A surface built mostly of β-strands poses an awkward problem for a helical binder: small side chains offer little to grip, and polar groups give up water when covered. The site here, on a Streptomyces protein of the pyridoxamine 5'-phosphate oxidase family, mixed such strands with a loop and the start of a helix. All structures and binding effects described are computational predictions, with no experimental measurements behind them.

Target sequence: MSTDVRAIELLRRVRYGRVATSMRAMPFVAPARHIVRDGNVVLRMHRGMGYHRACGGSVVAYGADNFSSGEPGLWSVQFTGTANMIRPTEDELALFGGGPHRVDGEPFEPVYMSLTPRFATVHLLEYATDHAAEDRAGHLPGGSSACVCPDGDRDGRPDGRRDADRDGQPVVRTEGRPAEYLAG

Starting minibinder: GVEELIKALEDLIKRYEDEIKKVEKKIEEDGGKSEADKLLLKTLKEKAEFLKKVVRAFKKEASEPLTDAQRDHLIAFYRMILNQGQSALAEAQ

Predicted starting complex, target first:
Amino acid sequence: MSTDVRAIELLRRVRYGRVATSMRAMPFVAPARHIVRDGNVVLRMHRGMGYHRACGGSVVAYGADNFSSGEPGLWSVQFTGTANMIRPTEDELALFGGGPHRVDGEPFEPVYMSLTPRFATVHLLEYATDHAAEDRAGHLPGGSSACVCPDGDRDGRPDGRRDADRDGQPVVRTEGRPAEYLAG
Amino acid sequence: GVEELIKALEDLIKRYEDEIKKVEKKIEEDGGKSEADKLLLKTLKEKAEFLKKVVRAFKKEASEPLTDAQRDHLIAFYRMILNQGQSALAEAQ
């Protein structure tokens, strides 16, 4: 599998990233929501400070990662290509779904860009399985990665997801559009 | 600096063009039967065309009066693209 194909497959697994470009030798970085269509990337940005104007027609980079997912296998992808402003199709709007109510205290006003990726880089952050720090009792807790070979635990964390209680509450909104706003 | 990066990007474009010629010849010799080679050729051509745009964009920005910090940022951004392009070509070969 080529790096380009692998990077696109990873990009599909997350919903947000950052666009970076250089304009008059000034760095610009802006957050974006993305979707993937036929190997192309469509970005939704807030109209706000005009970041879309810095990116339109320009050579840009787009990066995304799973660093906040809580997953053990960390990766990031970085694409380089040309960005252009577009009007999204009805299907693309459905895939994006609803947006935030506000960005930096202002009502969200979406703008959309296409990114045709020409180069891609995949970064894998591999942490050593720490077997050297056996517990003080000489055993590991149940559901632990006791015999942790990197690939021996890939397909089954004993109960890692069920132990995470820090996000027991989803984002709750009492007014405004619910998170289940349709159209994807 | 700037001139060295321009030369490196231009040299990379030449390497892409050489690989394109090799793949074109392979497709001709196989009678156009390999869909994989046709896709590779299309991909190599698209990347080479993008690199030409990259060189033009870099030259345009580098022609402005720049502070040392601005120049360093510009070089870092475009060197990232050079590195990506070198890696993609190595994978294609």

The binder met the target with its second and third helices. Each round mutated the parent sequence, meaning the best design up to that point, and was judged against it.

## Round 1: Positions 66 and 70

L66A+Q70F was predicted to impair binding. In helix 3, F70 extended the glutamine's contact with target A25 to M26 and P27, while loop position 66 still only grazed A25. However, the binder shifted, and its E61 lost hydrogen bonds to the target backbone at R24 and A25. The added packing apparently did not repay that loss.

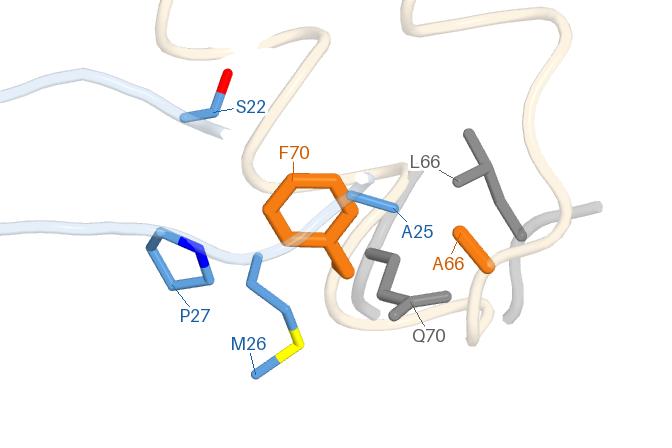
Q70F and L66A near target S22 and A25–P27, with the old binder overlaid on the new pose; old side chains are gray, new ones orange and target residues blue. Each close-up shows one of several predicted models, with close polar atoms joined by dashes; the text goes by what most predictions agree on, which may be fewer bonds.

## Round 2: Positions 53, 61 and 70

With K53L+E61Q+Q70Y, the modelled interaction got weaker. In helix 2, E61 had hydrogen-bonded to target S22, R24 and A25, whereas Q61 bonded only to the S22 backbone. L53 could not keep the lysine's bond to target G57. Although Y70 covered more surface, the lost polar contacts probably mattered more.

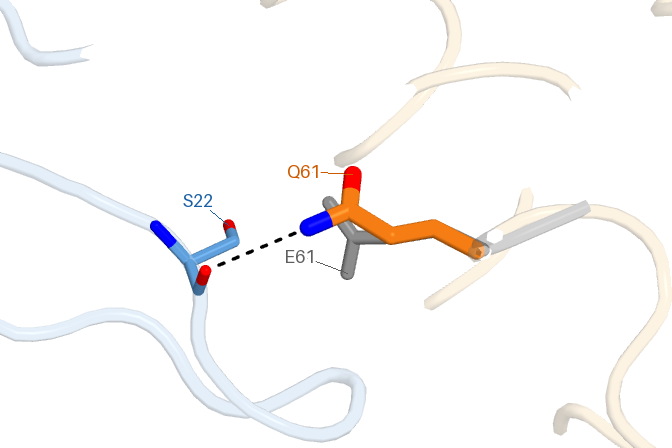
E61Q beside target S22, with the old binder overlaid on the new pose.

## Round 3: Positions 50, 57 and 77

F50L+A57R+F77R was predicted to bind far worse. In helix 2, F50 had lain across target V59, T80, G81, R118 and F119; leucine no longer reached G81. R77 traded the phenylalanine's packing on target T21, S22 and V60 for hydrogen bonds, and R57 made only glancing contact. Losing two broad rings was a plausible cause, though binder E61 also lost contacts.

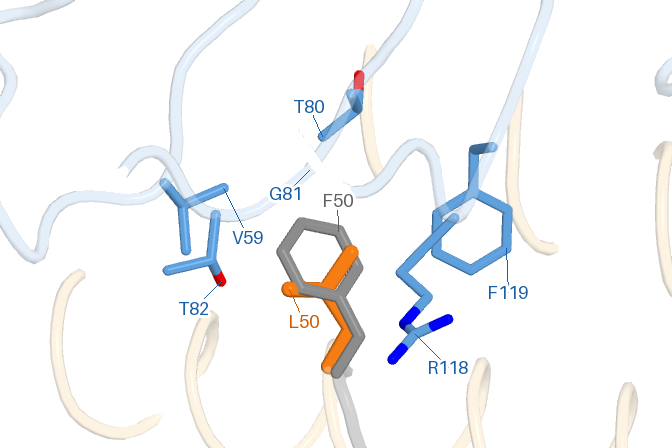
F50L among target V59, T80–T82, R118 and F119.

## Round 4: Positions 46 and 47

E46P+K47F was expected to hurt badly, and no reliable pose emerged. In the parent sequence, binder E46 and K47 formed salt bridges with target R118 and D4, respectively. Neither replacement was charged, and proline may also have disrupted helix 2.

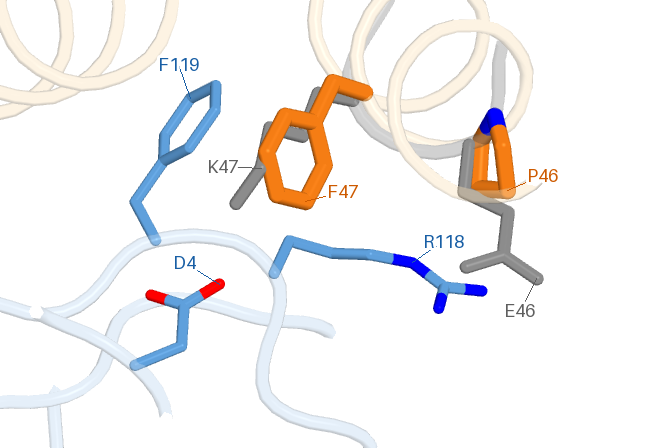
K47F and E46P with target D4, R118 and F119.

## Round 5: Positions 54 and 81

V54W+I81Q was predicted to impair binding severely. Binder V54 had rested on target V59, and I81 on target T80 and F119. The variant could not be placed with confidence, so crowding by tryptophan and burial of a polar amide remained only possible explanations.

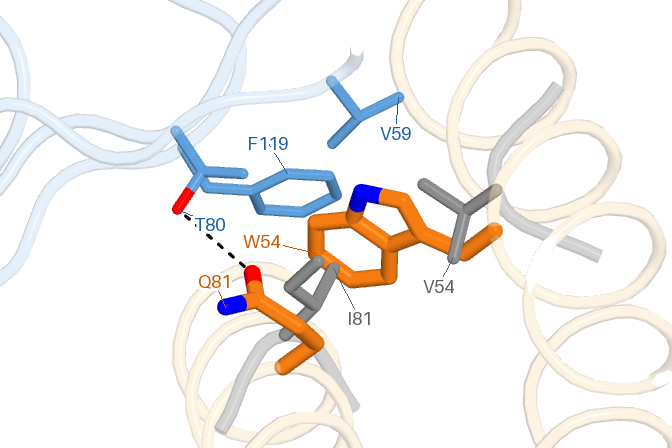
V54W and I81Q with target V59, T80 and F119.

## Round 6: Positions 57, 71 and 88

A57K+R71T+A88S was predicted to improve binding. In helix 2, A57 had scarcely reached target V59. Lysine laid its carbon chain against that valine and hydrogen-bonded to target T21, S58 and the backbone of S22 and V59. Position 71 stayed off the interface and S88 kept its contact with target F119, making K57 the likeliest contributor. This variant became the parent sequence.

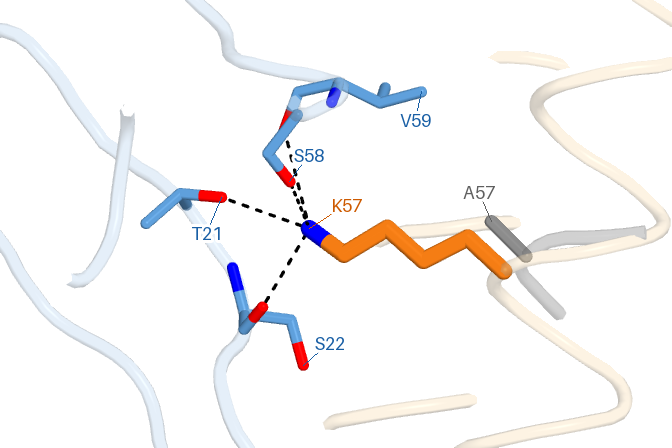
A57K beside target T21, S22, S58 and V59.

## Round 7: Positions 46, 65 and 80

The modelled interaction got much weaker with E46S+P65D+M80Q. S46 hydrogen-bonded to target R118 but gave up the glutamate's salt bridge and packing. Binder position 80 remained marginal, and position 65 had no lasting contact. The missing charge pair was one suspect; another was a looser binder loop without its proline.

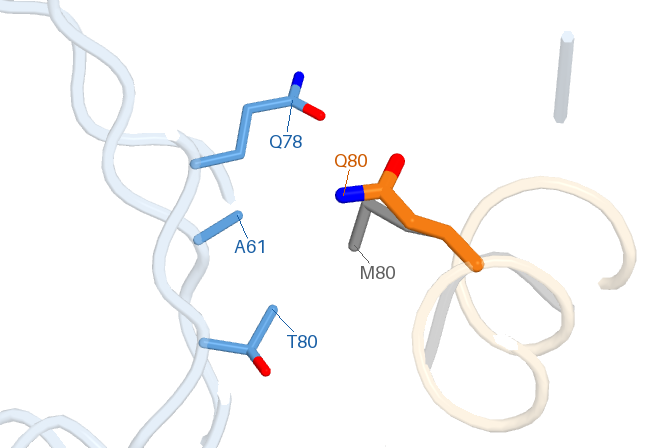
M80Q near target A61, Q78 and T80.

## Round 8: Positions 17 and 57

E17K+K57A was expected to hurt binding. Restoring alanine erased the lysine's hydrogen bonds and its packing on target V59. Since position 17, in helix 1, made no steady contact either way, this supported the inference that K57 drove the earlier gain.

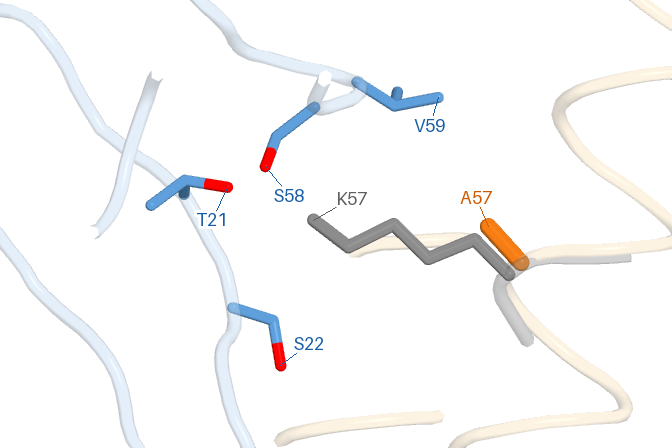
K57A beside target T21, S22, S58 and V59.

## Round 9: Positions 64 and 86

E64G+Q86E was predicted to bind better and was carried forward as the parent sequence. Neither loop position 64 nor helix 3 position 86 had steady target contact, before or after. Binder K57 gained packing on target S22 but lost its bonds to T21 and V59. These contacts did not explain the improvement.

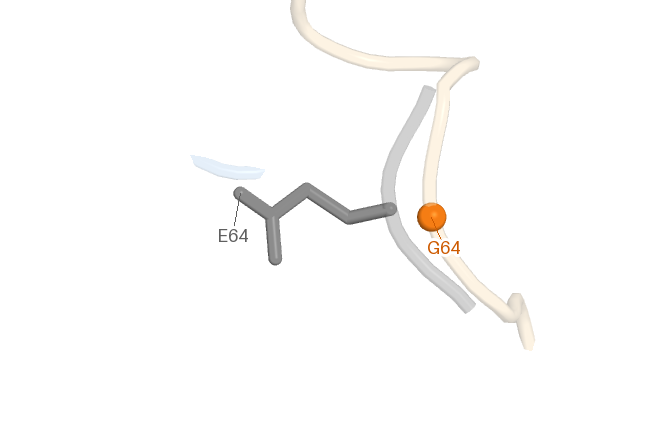
E64G, with no target residue close enough to be drawn.

## Round 10: Positions 7 and 80

K7E+M80Q left predicted binding about the same, and the parent sequence was kept. Binder position 7 lay off the interface, while position 80 only brushed the target with either side chain. That pointed to E46S or P65D as the likelier source of the loss in round 7.

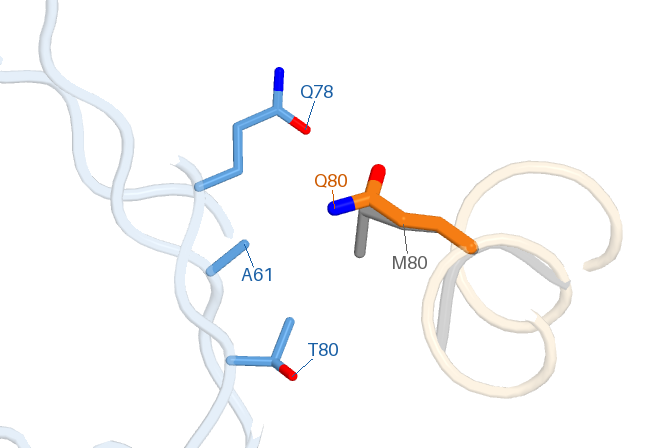
M80Q near target A61, Q78 and T80.

## Round 11: Positions 61 and 70

E61L+Q70I was predicted to impair binding greatly. Binder E61 had hydrogen-bonded to target S22 and the backbone of M23, R24 and A25. A carboxylate can accept several such bonds, but leucine offers none and hardly touched this segment. I70 added contact with target M26, evidently too little to compensate.

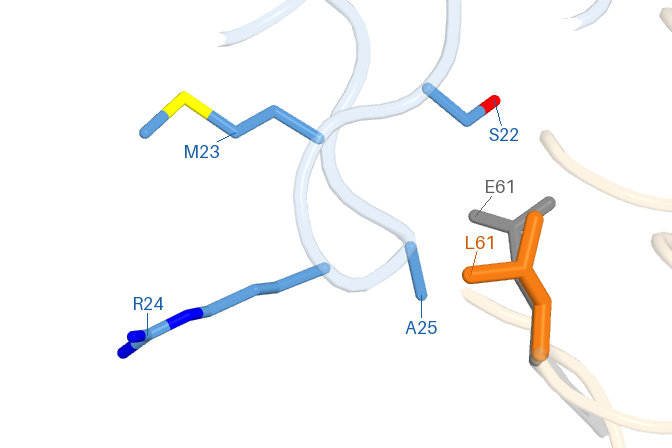
E61L beside target S22–A25.

## Round 12: Positions 50, 66 and 70

For F50Y+L66W+Q70Y, predicted binding was far worse, with no trustworthy pose. Tyrosine added a hydroxyl to the ring that had covered target V59 and G81, while the other two mutations added bulk near target A25. Either region might have fitted poorly.

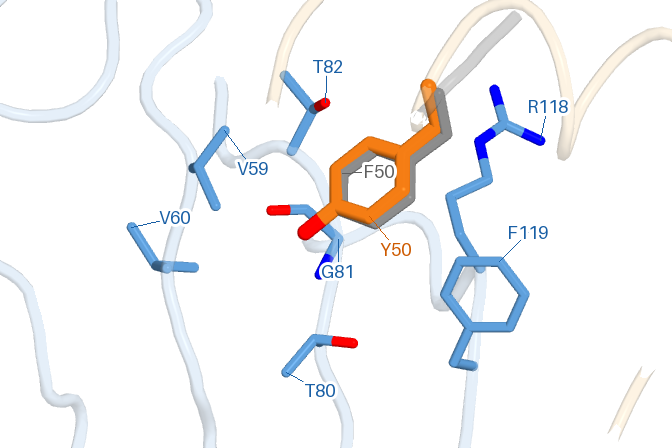
F50Y among target V59, V60, T80–T82, R118 and F119.

## Round 13: Positions 50 and 81

F50K+I81L was expected to hurt greatly, and the binder's placement was again uncertain. Binder F50 and I81 had both packed against target F119. Replacing the ring with a positive charge near target R118 seemed more disruptive than reshaping isoleucine into leucine, but the two were not tested separately.

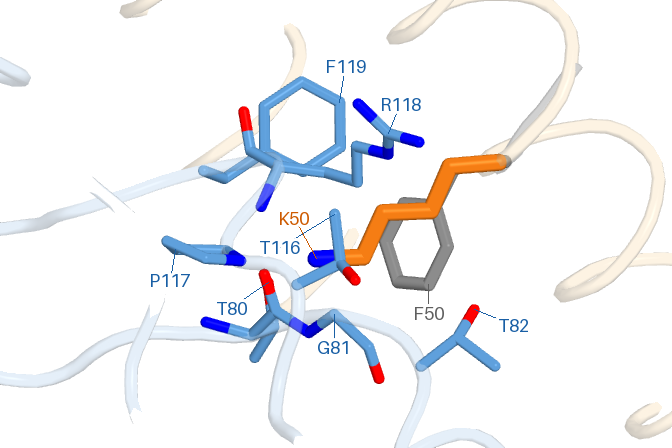
F50K near target T80–T82 and T116–F119, with the variant overlaid on the earlier design's pose.

## Round 14: Positions 84 and 91

Q84K+E91R made the modelled interaction much weaker. In helix 3, Q84 had hydrogen-bonded to target T80, T121 and the Q78 backbone. K84 still bonded to Q78 and T121 but lost T80, perhaps because lysine only donates hydrogen bonds, while an amide also accepts them. R91 lost the glutamate's bonds to target T3.

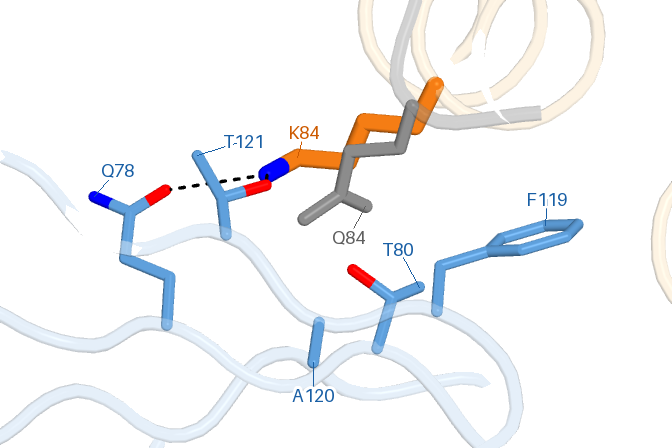
Q84K among target Q78, T80 and F119–T121.

## Round 15: Positions 51 and 91

L51I+E91H was predicted to bind worse. I51 packed on target F119 as leucine had, but H91 lost hold of target T3. Glutamate had bonded to both the side chain and backbone of T3, and probably suited this spot because the start of a helix favors a nearby negative charge.

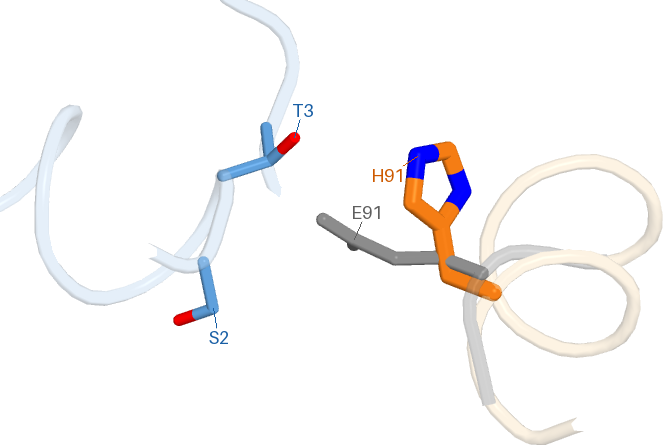
E91H near target S2 and T3.

## Round 16: Positions 39, 50 and 71

L39K+F50W+T71I was expected to hurt binding. W50 preserved the phenylalanine's contacts and added a hydrogen bond to target T82, although binder E46 stopped packing on target R118. Positions 39 and 71 stayed off the interface. The contacts gave no clear explanation, and tryptophan alone could not be blamed.

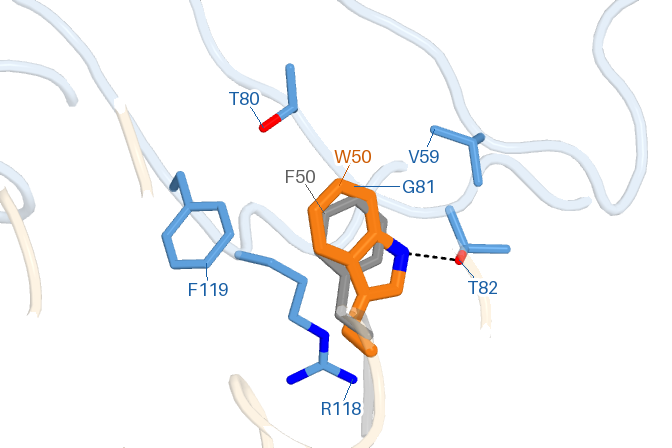
F50W among target V59, T80–T82, R118 and F119.

## Round 17: Positions 70, 73 and 80

Q70Y+H73G+M80T was predicted to impair binding sharply. Binder H73 had hydrogen-bonded to target S22 and packed along S22, A25, M26 and P27. Glycine kept none of this and may have destabilized helix 3. Y70 moved from target A25 to M26, position 80 stayed marginal, and binder E61 lost two backbone bonds.

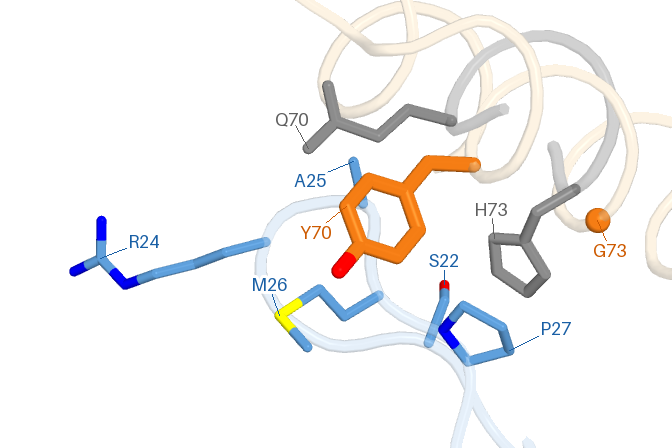
H73G and Q70Y beside target S22 and R24–P27.

## What the predictions favored

The best design came from round 9 and carried A57K+E64G+R71T+Q86E+A88S. It was predicted to bind far better than the starting binder, with a confidently modelled interface.

Final sequence: GVEELIKALEDLIKRYEDEIKKVEKKIEEDGGKSEADKLLLKTLKEKAEFLKKVVRKFKKEASGPLTDAQTDHLIAFYRMILNQGESSLAEAQ

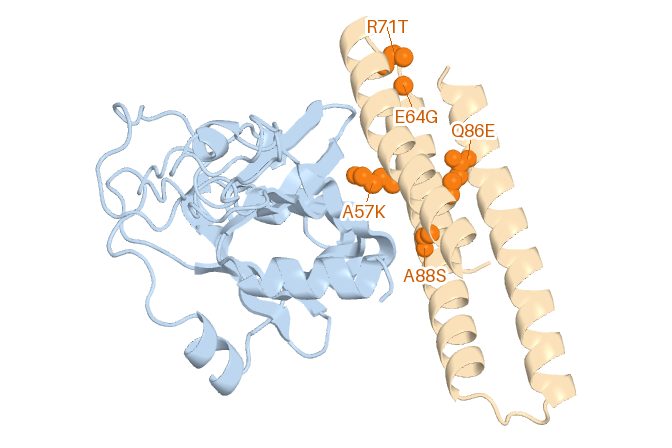
The final complex, with the target pale blue, the binder pale orange and side chains that differ from the start as orange spheres.

The predictions favored nonpolar cover over target V59, G81 and F119, supplied by phenylalanine at binder position 50 and aliphatic L51, V54 and I81. Binder F77 provided a second ring over target T21 and S22.

Around that core, they favored matched polar groups. Target S22–A25 was met by a long donor at binder position 57 (lysine), a carboxylate at 61 and a hydrogen-bonding ring at 73 (histidine). Binder Q84 supplied an amide for target Q78, T80 and T121, while binder E46, K47 and E91 paired with target R118, D4 and T3, respectively.

Most mutations were tested only in combination, so individual preferences remained inferences. On that evidence, the predictions argued against adding charge to the nonpolar core, removing the interface glutamates, or gaining bulk at binder position 70 at the expense of hydrogen bonds to the target backbone.